Q: The target is an XRE family transcriptional regulator from Pseudomonadota.

Target sequence: MKQMTDGKIAHITPADGNIFADLGVAADEAQQLKQQAEQEAAQLLNLKRQLMNEIAGWIDEHHLKQAEVARRLHISRPRVSDVVNQKTSKFTLDALVLMLARLGKPVTLQVG

Starting antibody Fv: VH: QVQLQESGPGLVKPSETLSLTCTVSGFSITFTWDHWVRQAPGKGLEWLGVIVDGGDPNYNTPFTSRLTISVDTSKNQFSLKLSSVTAADTAVYYCARKGPTTDPHWGQGTLVTVSS VL: EIVLTQSPDFQSVTPKEKVTITCRASQSVYEDLHWYQQKPDQSPKLLIKHASELVSGIPSRFSGSGSGTDFTLTINSLEAEDAATYYCQQPSSYIHTFGQGTKLEIK

A: All structures and outcomes here are computed, with each replacement's effect inferred from a predicted complex rather than measured.

Q: Numbering each chain sequentially, what does heavy-chain K98→P in CDR-H3 do?

A: It is a large predicted loss. The lysine hydrogen-bonds to target N85, and with proline the model cannot place the antibody reliably. Proline cannot donate that bond and may also distort the base of the loop.

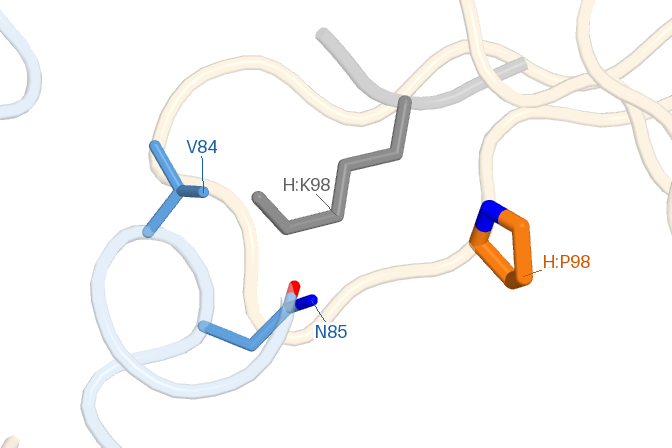
Heavy-chain K98→P overlaid on the parent pose, with the old side chain gray, the new one orange, and target V84 and N85 blue. These views use one predicted model apiece and draw its polar contacts as dashes; only those that persist from model to model count as bonds in the text.

Q: And heavy-chain T101→K, in the same loop?

A: This candidate is far less likely to bind, by the model. Threonine rests against target A56 and D60 and hydrogen-bonds to D60, whereas lysine yields no dependable complex. Its charge could complement D60, but it is probably too long to sit so close to the helix.

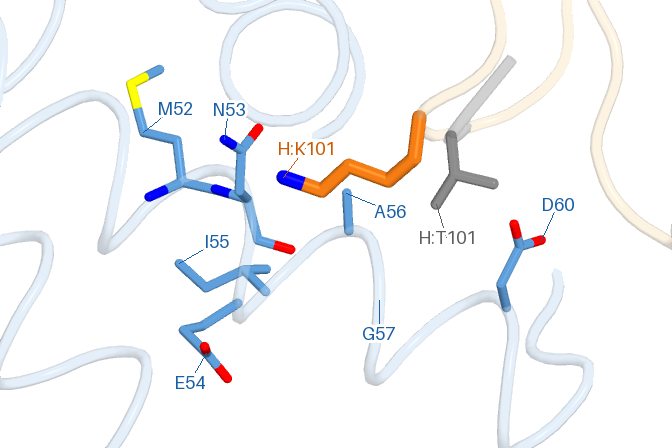
Heavy-chain T101→K overlaid on the parent pose, near target A56, G57 and D60.

Q: What about its neighbour, heavy-chain P100→H?

A: The predicted loss is large. Proline lies against target I59 and D60, and with histidine the binding arrangement becomes uncertain. The compact ring plausibly both fits this surface and holds CDR-H3 in shape.

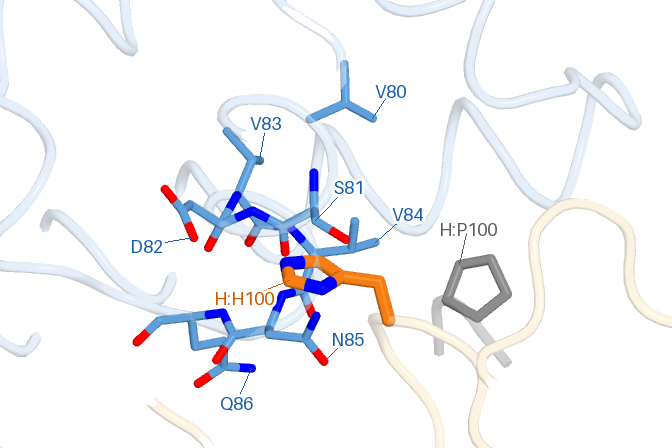
Heavy-chain P100→H overlaid on the parent pose, with target V80 through Q86.

Q: How does light-chain D32→N in CDR-L1 fare?

A: By the model, it is much less likely to bind. Aspartate touches target K87 and forms a salt bridge with it, while asparagine gives no trustworthy pose. The two are nearly the same size, which suggests that the negative charge matters.

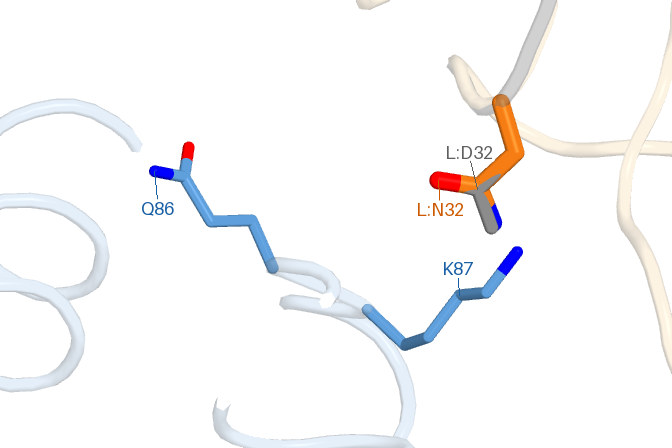
Light-chain D32→N overlaid on the parent pose, beside target Q86 and K87.

Q: What happens with light-chain H50→L in CDR-L2?

A: It brings a large predicted loss, so the starting design remains the parent sequence. Histidine sits against target R49 and Q86, and the leucine candidate cannot be placed with confidence. A flat, polar ring may suit those polar neighbours better than a branched hydrocarbon does.

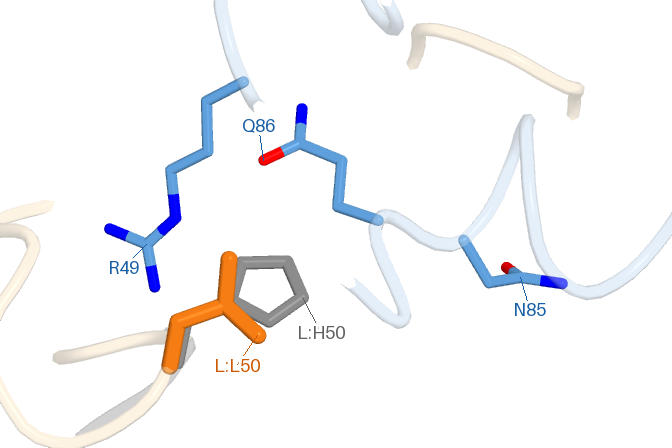
Light-chain H50→L overlaid on the parent pose, with target R49, N85 and Q86.

Q: And light-chain P91→D in CDR-L3?

A: That is a predicted gain, and this candidate becomes the parent sequence. Proline makes only a backbone hydrogen bond to target K87. Aspartate keeps that bond and adds a salt bridge to the same lysine, which probably contributes to the improvement.

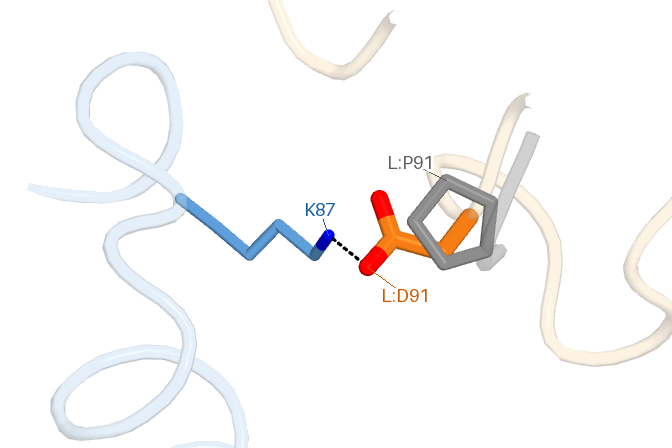
Light-chain P91→D beside target K87.

Q: What does light-chain D32→F do in this parent sequence?

A: It makes binding far less likely, by the model. Here the aspartate still touches target K87, though without its earlier salt bridge, and phenylalanine leaves the complex unresolved. Since asparagine also fares badly, a small acidic residue seems to be preferred near this lysine.

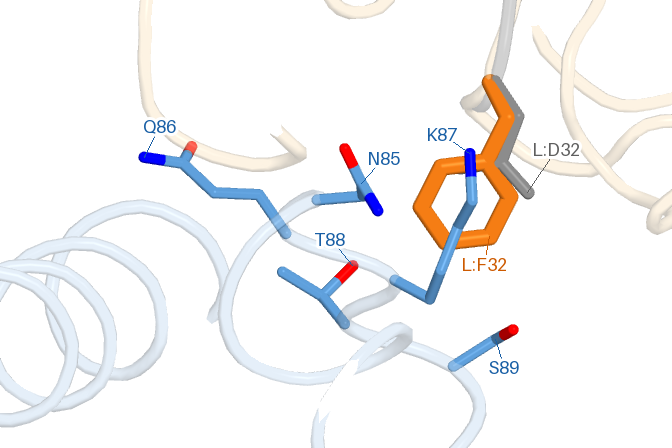
Light-chain D32→F overlaid on the parent pose, with target N85 through S89.

Q: How about heavy-chain D53→Q in CDR-H2?

A: The result is a predicted loss. Aspartate lies against target K65 and Q66, forming a salt bridge with the first and a hydrogen bond to the backbone of the second. Glutamine only grazes Q66, presumably because it is neutral and too long for the same geometry.

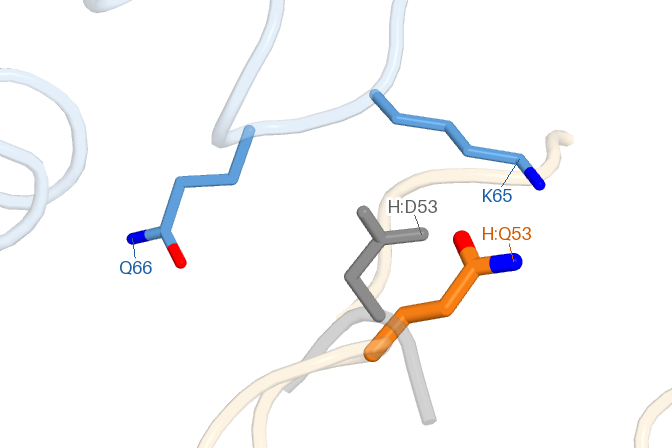
Heavy-chain D53→Q with target K65 and Q66.

Q: And heavy-chain G55→D, further along that loop?

A: This candidate is more likely to bind, by the model, and is carried forward as the parent sequence. Glycine has no consistent contact with the target, whereas aspartate forms a salt bridge with target R77. The new charge pair appears to outweigh a lost contact between heavy-chain P100 and target I59.

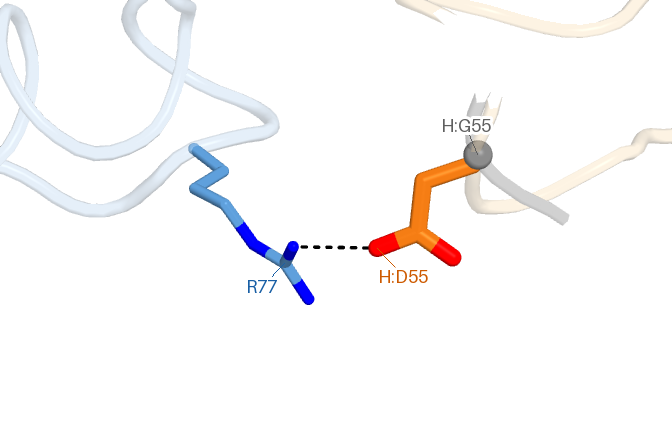
Heavy-chain G55→D beside target R77.

Q: Back in CDR-L3, what comes of light-chain D91→H?

A: The prediction is essentially unchanged, and the parent sequence keeps aspartate. Histidine retains the backbone hydrogen bond to target K87 but loses the salt bridge. Other contacts may compensate: heavy-chain P100 meets target I59 again, and light-chain H50 and S92 gain backbone hydrogen bonds to target R49 and K87, respectively.

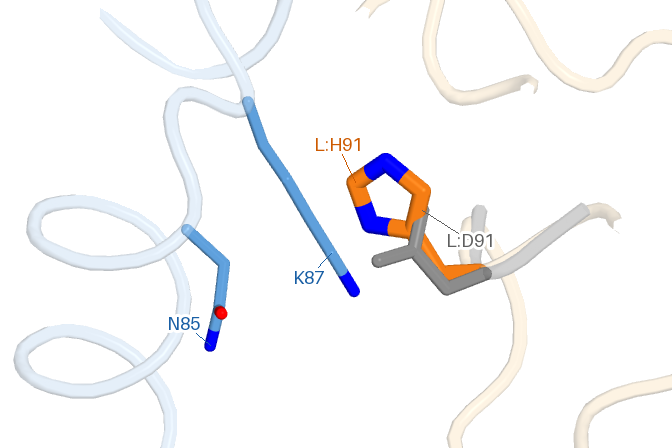
Light-chain D91→H with target N85 and K87.

Q: What about light-chain D91→S?

A: Serine is a predicted loss. It too keeps the backbone bond to target K87 without the salt bridge, and light-chain H50 gains a backbone hydrogen bond to target R49. That addition apparently falls short of replacing the charge pair.

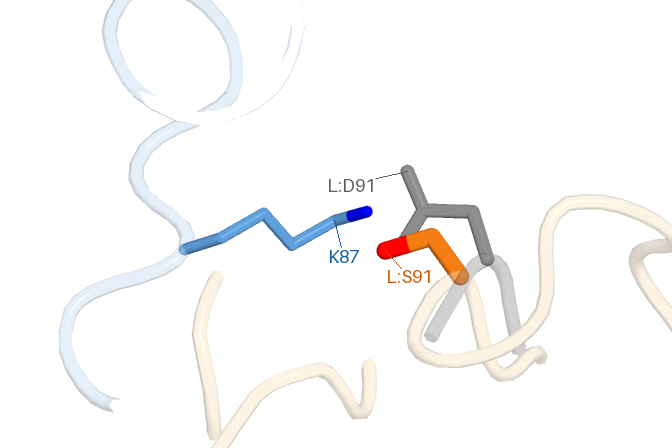
Light-chain D91→S beside target K87.

Q: What does heavy-chain S28→Y in CDR-H1 do?

A: The candidate is about as likely to bind, by the model, so serine stays. Neither residue makes a lasting contact with the target, so the added ring probably has nothing to engage.

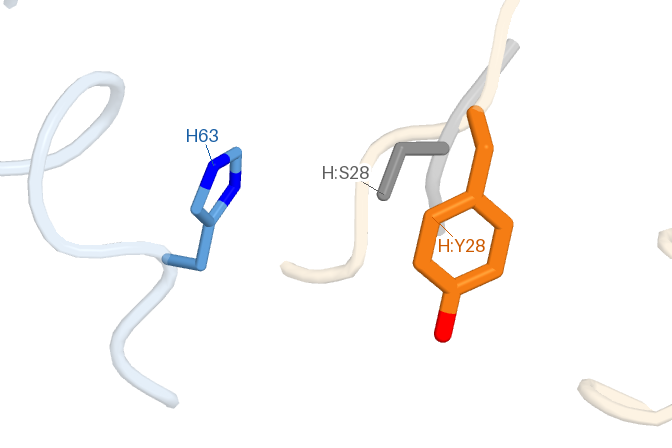
Heavy-chain S28→Y with target H63.

Q: And light-chain Y94→K in CDR-L3?

A: There is no clear predicted gain or loss, and tyrosine stays. Its hydrogen bond to target R79 disappears and lysine finds no regular partner, while heavy-chain P100 regains contact with target I59. Either the bond contributes little or the two changes offset each other.

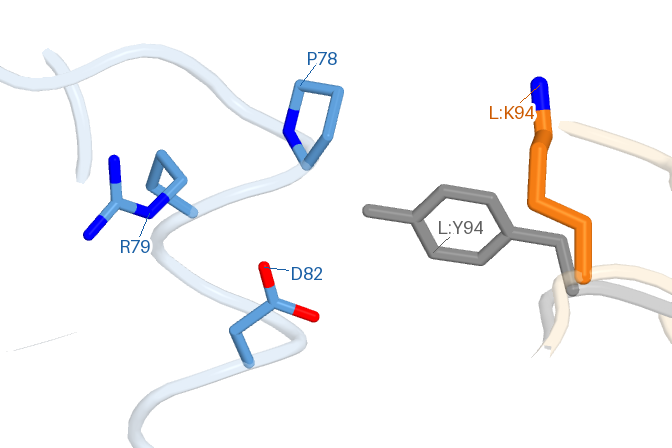
Light-chain Y94→K with target P78, R79 and D82.

Q: How does light-chain D91→Y compare with the parent sequence?

A: It comes out about level in the prediction and is not adopted. The backbone bond to target K87 survives, but the salt bridge goes. As with histidine, new contacts may make up the difference: heavy-chain K98 and P100 settle against target N85 and I59, respectively, and light-chain H50 gains a backbone hydrogen bond to target R49.

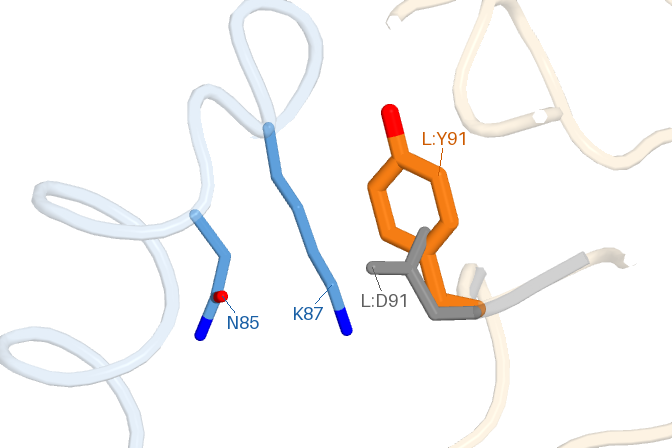
Light-chain D91→Y with target N85 and K87.

Q: What happens with light-chain D91→E?

A: It is a large predicted loss. Glutamate keeps the charge and the backbone bond to target K87 yet forms no salt bridge, perhaps because its extra carbon misplaces the acid group. Light-chain E31 gains a hydrogen bond to target T88. These contacts do not explain why the loss is so large.

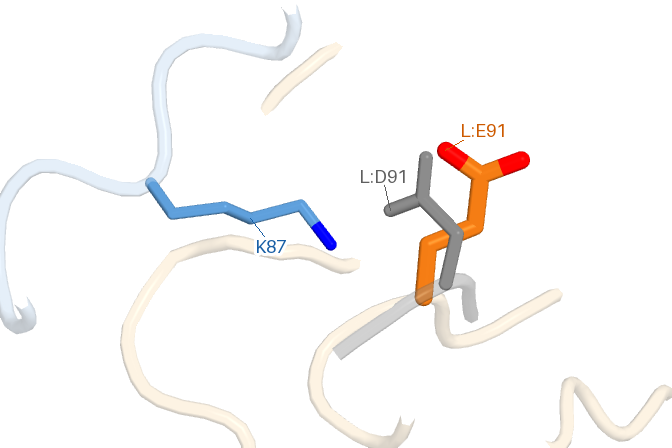
Light-chain D91→E beside target K87.

Q: And light-chain D91→W?

A: By the model, this candidate is far less likely to bind. Tryptophan keeps only the backbone bond to target K87, although light-chain D32 recovers its own salt bridge to that lysine. The double ring may be too bulky where single rings fit, but the contacts alone do not account for the drop.

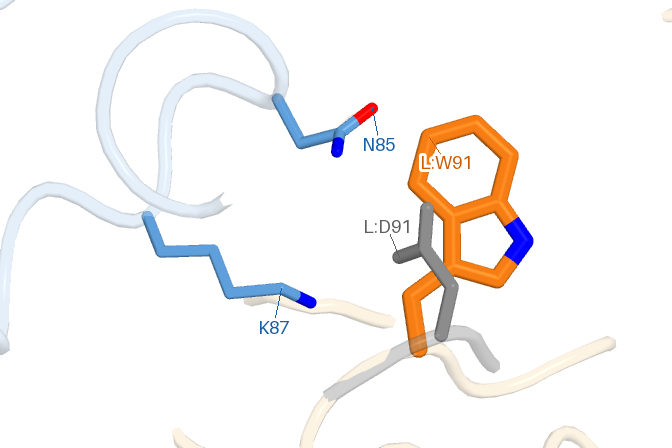
Light-chain D91→W with target N85 and K87.

Q: What does heavy-chain W33→F in CDR-H1 do?

A: It gives a predicted gain and joins the parent sequence. Phenylalanine lies against target S81, V84 and N85, as tryptophan does, but the surroundings shift. Heavy-chain F31 now reaches target V84, heavy-chain V52 meets target Q66, and heavy-chain G54 makes a backbone hydrogen bond to target R77. In exchange, heavy-chain T30, F31 and D53 lose their packing against target H63, I59 and K65, respectively. The smaller ring may let these loops seat more favourably.

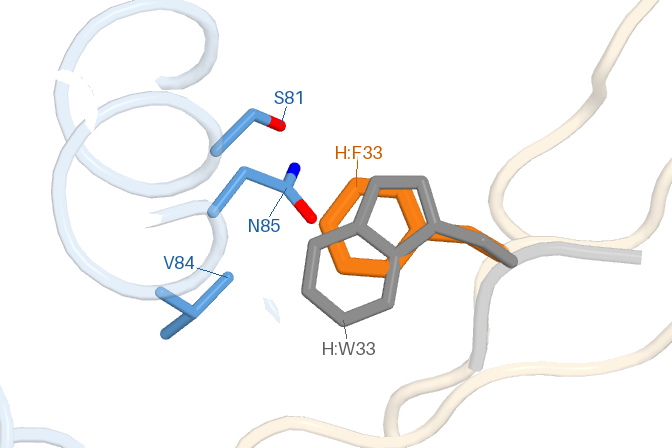
Heavy-chain W33→F with target S81, V84 and N85.

Q: Which candidate ranks highest overall?

A: The one combining light-chain P91→D with heavy-chain G55→D and W33→F. By the model, it is far more likely to bind than the starting design, and its interface is predicted with confidence.

Its sequence: VH: QVQLQESGPGLVKPSETLSLTCTVSGFSITFTFDHWVRQAPGKGLEWLGVIVDGDDPNYNTPFTSRLTISVDTSKNQFSLKLSSVTAADTAVYYCARKGPTTDPHWGQGTLVTVSS VL: EIVLTQSPDFQSVTPKEKVTITCRASQSVYEDLHWYQQKPDQSPKLLIKHASELVSGIPSRFSGSGSGTDFTLTINSLEAEDAATYYCQQDSSYIHTFGQGTKLEIK

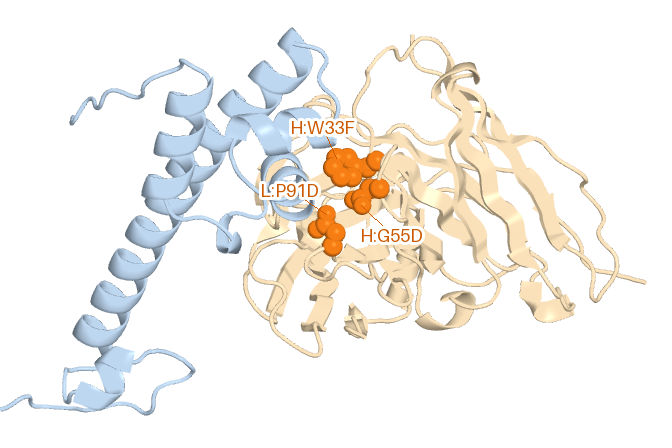
The whole final complex, with the target pale blue, the antibody pale orange, and side chains that differ from the start as orange spheres.

Q: What does this target want from a binder?

A: On the light chain, the predictions favour short acidic side chains around target K87, at D32 and D91. Light-chain position 91 also tolerates histidine or tyrosine, but serine is worse, and glutamate and tryptophan are much worse. Light-chain H50, against target Q86, is preferred to leucine.

On the heavy chain, they favour aromatic packing on the target helix from V80 to N85. Heavy-chain F31 and F33 supply it, with phenylalanine preferred to tryptophan at 33. In CDR-H3, they favour K98 for hydrogen bonds to target V84 and N85, and compact P100 and T101 against the target helix bearing A56 and D60. Aspartate is also favoured at heavy-chain 53 and 55, near target K65 and R77, although neither salt bridge persists in the final predicted interface.

Heavy-chain S28 and light-chain Y94 each tolerate the one replacement tried. The predictions argue against putting proline at heavy-chain 98, enlarging heavy-chain 100 or 101, or removing the charge from light-chain D32 or heavy-chain D53.